# Fitting a minibinder to an arginine-rich site on a DUF6301 protein

A surface crowded with charges asks two things of a binder: it must cover the nonpolar patches, and it must offer partners to the polar groups that it strips of water. This site on a DUF6301 family protein from Cellulomonadaceae posed both problems, with arginines scattered across a surface made of strands, loops and a helix.

Target sequence: MTETAHATSDDLRSILTAFSEAGWPVPRAEVVAIAERLGWTVRSDTERGIMFMTGLPYRRARADCLLLEDHLGQLTIGLTDRVDGDDAASREPLRAIERDLVAAAAEVLGEPSGSSAGRPRTYWDLDAGARIAVENTGDRVILAVLGKQVADVERAEARLGVDPDRVVGTDPEPA

The starting design was a helical minibinder of 66 residues: DDDDDEVEEWFEKFNEALSKSGPAAKALMKLLAKAIKENPELADFFSTLSSQLNRALKVEEFKALQ

The predicted pose of the binder on its target:
Amino acid sequence: MTETAHATSDDLRSILTAFSEAGWPVPRAEVVAIAERLGWTVRSDTERGIMFMTGLPYRRARADCLLLEDHLGQLTIGLTDRVDGDDAASREPLRAIERDLVAAAAEVLGEPSGSSAGRPRTYWDLDAGARIAVENTGDRVILAVLGKQVADVERAEARLGVDPDRVVGTDPEPA
Amino acid sequence: DDDDDEVEEWFEKFNEALSKSGPAAKALMKLLAKAIKENPELADFFSTLSSQLNRALKVEEFKALQ
């Protein structure tokens, strides 16, 4: 049985420090500069998104950035390799890794601002309105770094009781 | 590395399509759902793109309500 490869606490600390101490809102050029300081390499750089390889020692060591108005909108950083999310024997070790990564993130960011019941997710709201979250997707653990625009939507959905997993365009009424 | 090349190609096509219009973005959502079914070994990548697209669309909805 192969243990699921994942980021160390030190790797996570470096990433969290870089983005929590960033000057928000973070423009494209600064996302790239932060990534370079972390030792990441650019694999693709387009108008709306940037793909990085993090260099961490597991297969899913990729970070994918969505840009909104040329600023960081959402950065999704793989923290583990992928497991079979339908396999119960794989889910429990992944939850254990998630708990360890949440604890490591709390050492850097302090007490979490909250958690989501629908999707295993622990998050920290930054003073500038950005949000950082550790999320278990069912088949891996990711770090989500959200700019204020995206974080505001999440906060608004929570206030209104809207399903955070709602997919735009699946509304039963034609628009 | 072959998976990496395929992932990079999809990423570029996805972001190019996303930059064009909202109707193209909805069509891309359907394409991503199909890609997940057809490429289970890349489902984590396609799910990430789908999540990012959905969040971009929600931001536009939120702006429209302001």

All structures and binding outcomes described here were computed, and none was measured. Each variant was built on the working design, the best one up to that point, and compared with it.

## The target's helix and the edge of its sheet

For V59T, in the binder's third helix, the model expected binding to fall. Val59 had rested against target Gln149 and Val150, whereas threonine kept only the Gln149 contact. Threonine has nearly valine's shape but trades a methyl for a hydroxyl, which probably made it a poor neighbour for nonpolar Val150. Valine stayed.

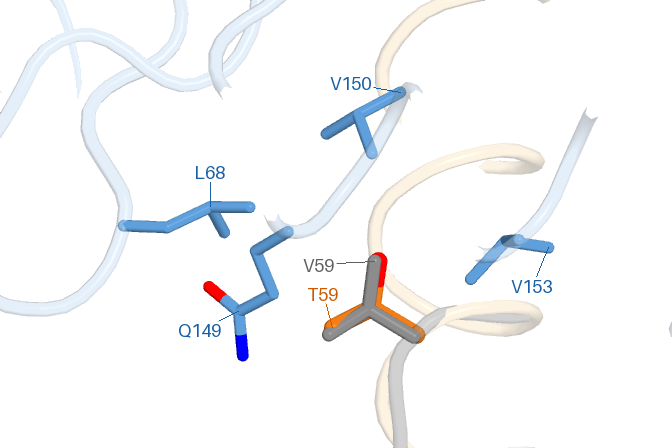
V59T beside target Leu68, Gln149, Val150 and Val153, with the old side chain in gray, the new one in orange and target residues in blue. Dashes in these pictures mark polar contacts in a single prediction; the discussion ignores those that don't recur across predictions.

The N15Y variant, edited in the first helix, had a predicted affinity similar to the working design's. Asn15 had lain against target Thr46 and Arg48, and the ring also reached Gly49 and Leu66. Among other shifts, binder Val7 lost contact with target Arg62, and binder Phe45 with target Met51. Gains and losses may have cancelled, and the edit was dropped.

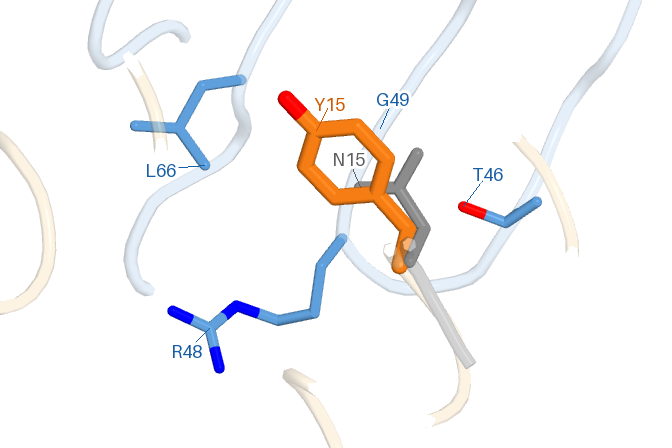
N15Y with target Thr46, Arg48, Gly49 and Leu66.

## The target's loops along the third helix

With N54L present, the binder's hold was predicted to loosen. Asn54 had hydrogen-bonded to the backbone of target Arg166 and Val168 while leaning on Val167, all in a loop near the target's C terminus. Leucine's side chain cannot make such bonds, and it only grazed Val167. The missing bonds were the likely cost, and asparagine stayed.

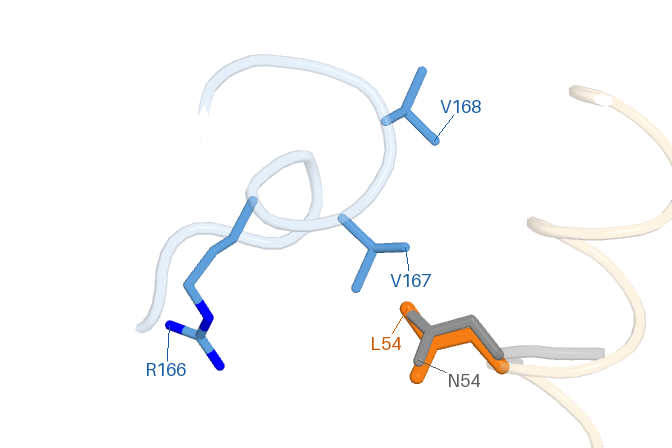
N54L with target Arg166, Val167 and Val168.

Relative to the working design, L42F with A43S made an equivalent binder in the model. Loop position 42 found no lasting target contact with either side chain. At the start of the third helix, Ser43 hydrogen-bonded to target Arg82, which alanine had only brushed. Such a bond may do little more than replace one to water. Neither edit was kept.

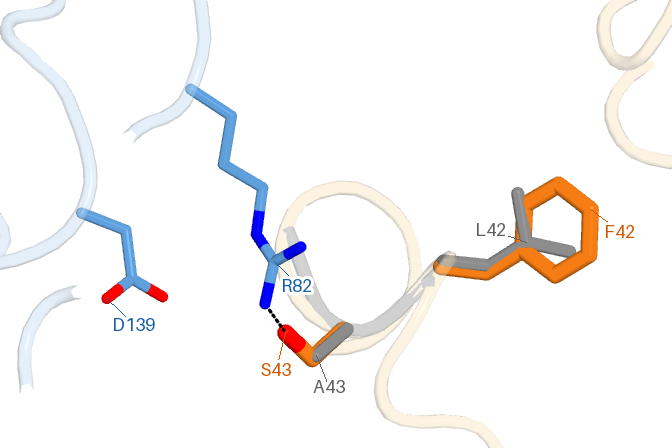
L42F and A43S with target Arg82 and Asp139.

For N54F, the model expected binding to fall. Phenylalanine could not supply asparagine's hydrogen bonds to the backbone of target Arg166 and Val168. The modelled pose was too uncertain, however, to say what the ring did instead. The edit was discarded.

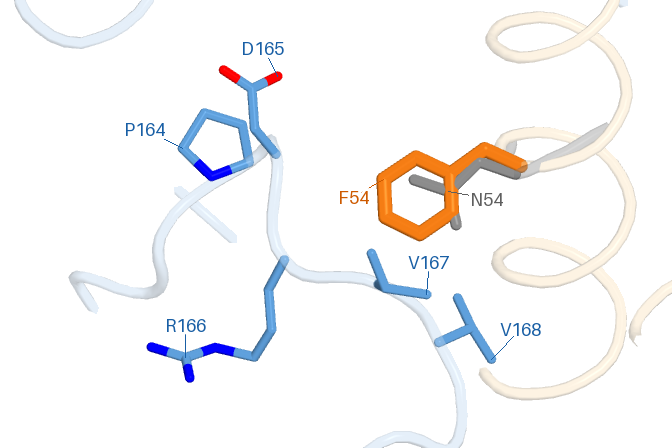
N54F with the target stretch from Pro164 to Val168.

## The first helix and the rim of the site

The E12K variant showed similar predicted affinity. Glu12, in the first helix, had touched and hydrogen-bonded to target Ser44, while lysine only skimmed Ser44 and Thr46. Binder Asp4 gained packing against target Arg43. Neither the hydrogen bond nor the negative charge at position 12 seemed essential, but with no gain, glutamate remained.

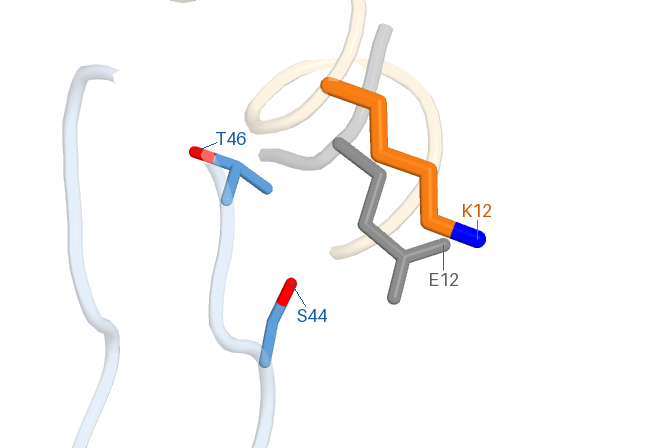
E12K with target Ser44 and Thr46.

With D4E and E41D both present, the binder's grip was predicted to hold. Glu4, early in the first helix, preserved the salt bridge to target Arg43. Loop residue 41 still bonded to target Arg60 through the backbone. Both edits conserved charge and contacts, which probably explained the even result, and neither was adopted.

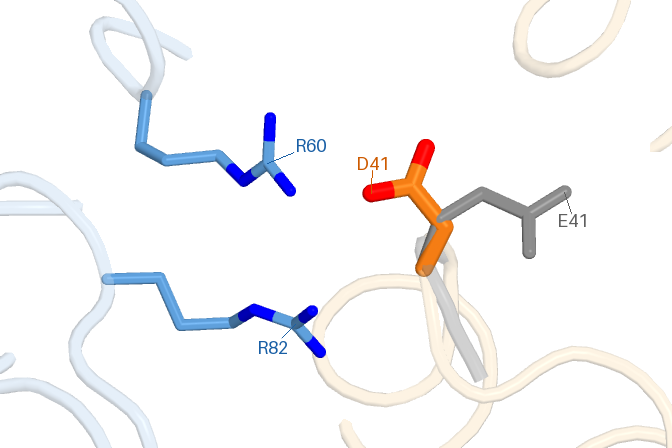
E41D with target Arg60 and Arg82.

Compared with the working design, F11Y with L18W, both in the first helix, gave an equivalent predicted binder. Phe11 had covered target Ser44, Gly49, Ile50 and Met51. Tyrosine instead lay on Thr46 and Gly49 and hydrogen-bonded to the Ile50 backbone, apparently trading packing for a polar contact. Trp18 met target Arg48, as leucine had, so its bulk found no new partner. The pair was set aside.

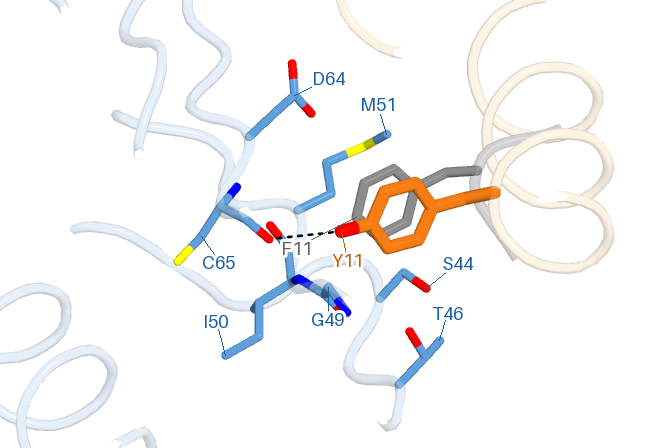
F11Y with target Ser44, Thr46, Gly49, Ile50, Met51, Asp64 and Cys65.

For E12P with K63D, the model expected binding to fall. Pro12 lost the hydrogen bond to target Ser44, and proline also tends to disrupt helices. Near the end of the third helix, Asp63 gave up lysine's salt bridge to target Glu69 and scarcely reached target Gln149. Since E12K had tolerated losing the Ser44 bond, helix strain or the broken salt bridge seemed likelier causes, though the two could not be separated. Both edits were rejected.

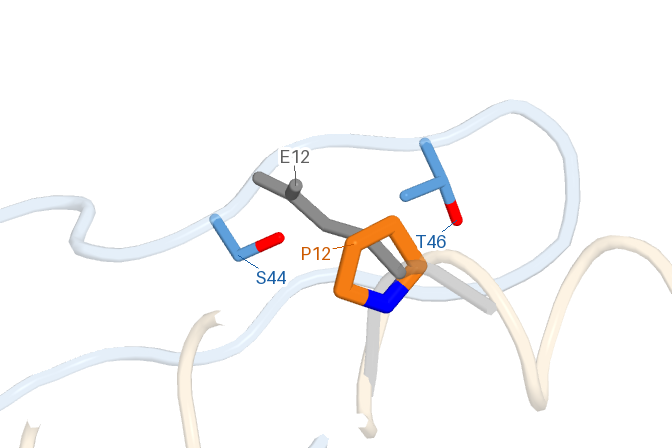
E12P with target Ser44 and Thr46.

## The third helix across sheet, helix and loop

The variant combining S51N and F62Y had higher predicted affinity. Ser51 had hardly reached target Gln74, whereas the longer asparagine hydrogen-bonded to it. Tyr62 kept phenylalanine's seat on target Val153 and Ala156. Nearby, binder Arg55 gained packing with target Glu154 and binder Val59 with target Leu68, although binder Gln52 drew away from target Gln74. The new hydrogen bond was a plausible contributor, but neither edit was tested alone. Both entered the working design.

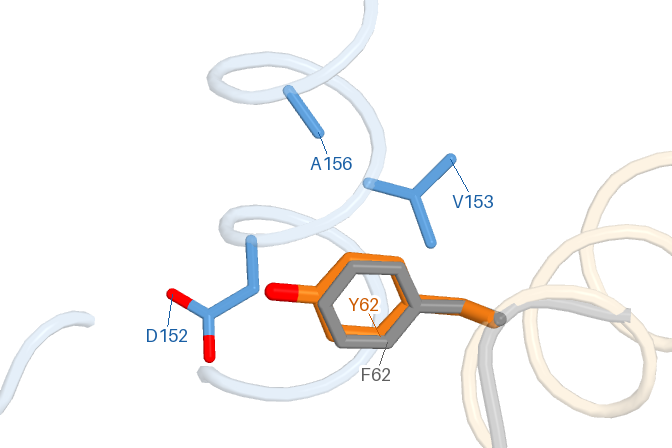
F62Y with target Asp152, Val153 and Ala156.

With N54Y added, the modelled hold loosened. Tyrosine hydrogen-bonded to target Glu157 and Arg166 and lay against both, as well as Val168. Yet asparagine's bonds to the loop backbone were gone, and binder Arg55 lost packing with target Gln74 and Glu154. Together with the leucine and phenylalanine results, this suggested that a compact amide gripping the backbone was worth more than bulk. Asn54 was retained.

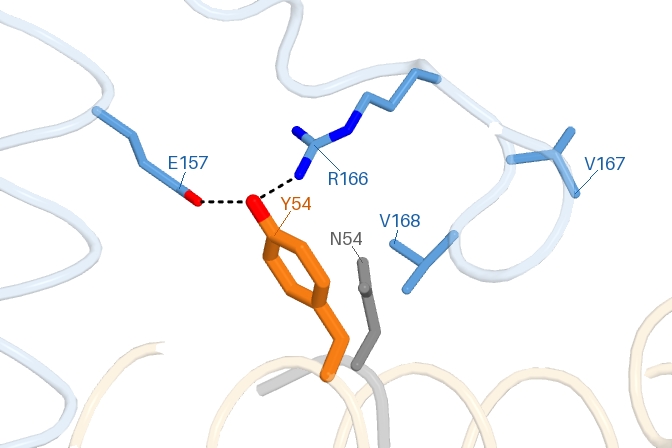
N54Y with target Glu157, Arg166, Val167 and Val168.

## The face of the target's sheet

Relative to the working design, Q52H made a better predicted binder. Gln52, midway along the third helix, had touched target Leu66 and hydrogen-bonded to Thr76 and the Asp64 backbone. Histidine kept the Thr76 bond and spread across target Asp64, Cys65, Leu66 and Gln74. Broader packing apparently outweighed the lost backbone bond, and His52 was carried forward.

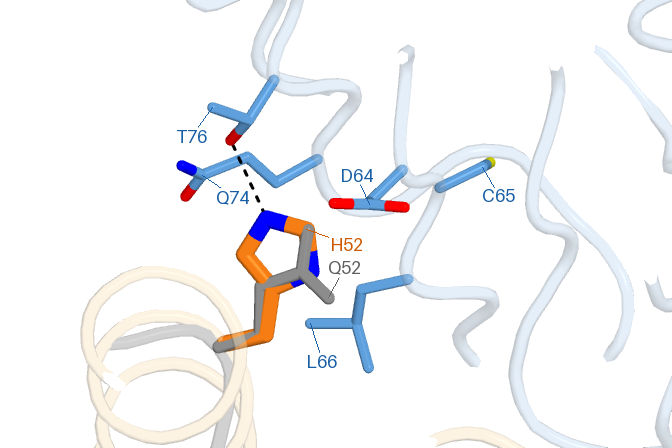
Q52H with target Asp64, Cys65, Leu66, Gln74 and Thr76.

The variant carrying D4E alone had similar predicted affinity. Either acid formed a salt bridge with target Arg43, whose flexible side chain could presumably accommodate both lengths. Asp4 stayed.

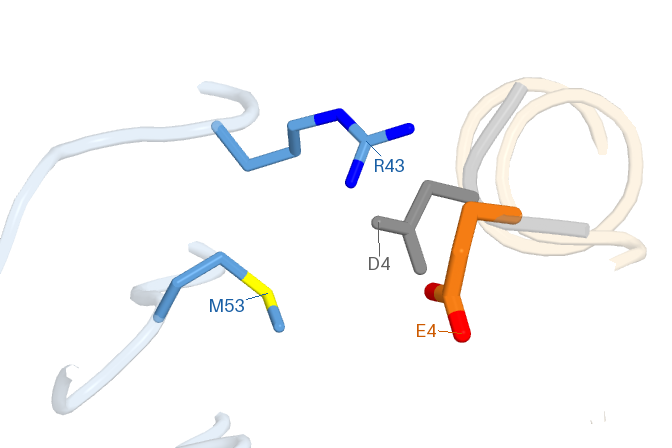
D4E with target Arg43 and Met53.

With H52L present, the binder's hold was predicted to tighten greatly. Leucine sat against target Asp64, Leu66 and Gln74, giving up the Cys65 contact and the Thr76 hydrogen bond. Contacts shifted along the first helix too: binder Phe11 reached target Thr46, and binder Asn15 bonded to target Thr46 and the Glu47 backbone, while binder Glu12 lost its bond to target Ser44.

The contacts alone did not explain so large a gain. One reading was that this spot rewarded packing more than hydrogen bonding, and that leucine supplied it without the cost of pulling a polar group out of water. Leu52 joined the working design.

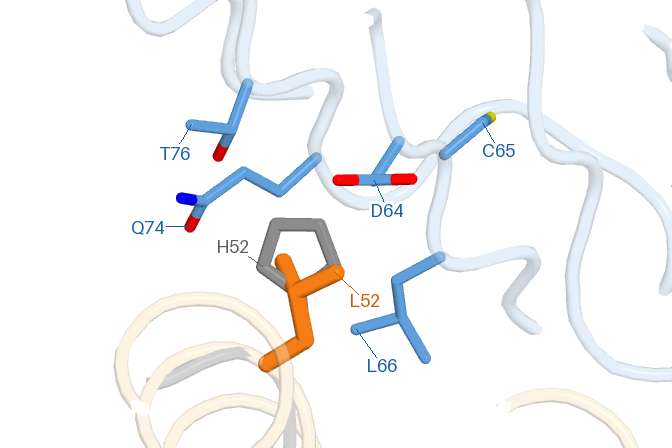
H52L with target Asp64, Cys65, Leu66, Gln74 and Thr76.

For R55T, one helical turn further on, the model expected binding to hold. Arg55 had formed a salt bridge with target Glu154 but also lay near the like charge of target Arg121. Threonine shed both interactions, kept the bond to target Gln74 and the contact with Val150, and added Leu66. Losing an attraction and a repulsion together may have balanced out. Arg55 remained.

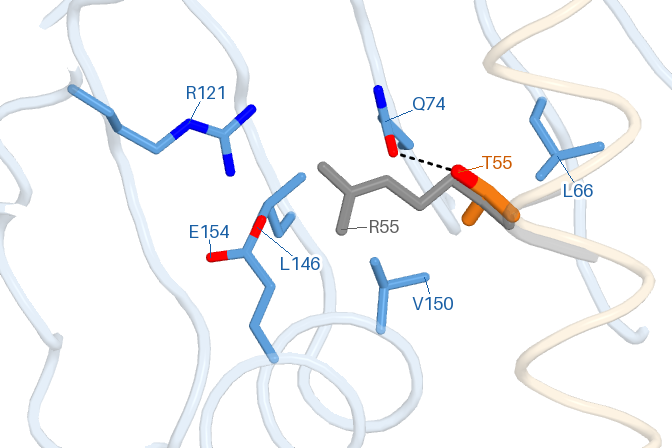
R55T with target Leu66, Gln74, Arg121, Leu146, Val150 and Glu154.

## The whole interface

The best design carried S51N, F62Y and Q52L, the last reached by way of histidine. It was predicted to bind far better than the starting design, and its interface was modelled with confidence.

Final sequence: DDDDDEVEEWFEKFNEALSKSGPAAKALMKLLAKAIKENPELADFFSTLSNLLNRALKVEEYKALQ

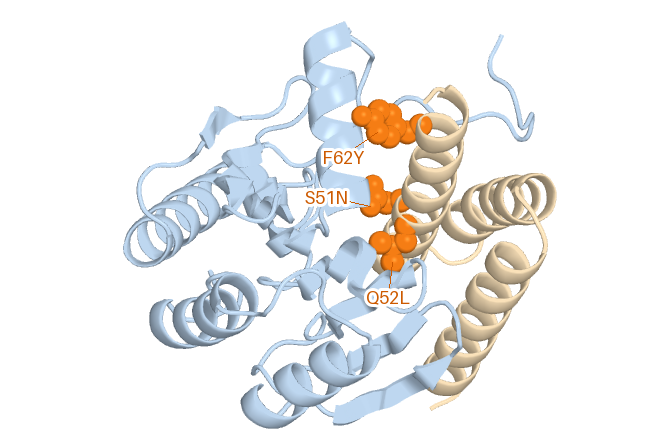
The final complex, with the target in pale blue, the binder in pale orange and the side chains that differ from the start as orange spheres.

On the binder's third helix, the predictions favored leucine at 52 against target Leu66, asparagine at 54 to grip the backbone of target Arg166 and Val168, and valine at 59 beside target Val150. They also favored, as a pair, Asn51 bonded to target Gln74 and Tyr62 on target Val153 and Ala156.

Around this core, an aromatic ring at binder position 11 covered the sheet near target Gly49. Binder Asp4, Glu8, Glu41, Asp44 and Glu61 paired with target arginines, while binder Lys58 and Lys63 met target Glu157 and Glu69. Most of these charge pairs were never removed, so their individual worth remained uncertain.

The predictions disfavored leucine or aromatic rings at 54, threonine at 59, and proline at 12 combined with aspartate at 63. Larger rings on the first helix and swaps between acids brought no predicted gain. Overall, the model preferred nonpolar side chains on the target's nonpolar patches and a compact amide where its loop backbone lay exposed.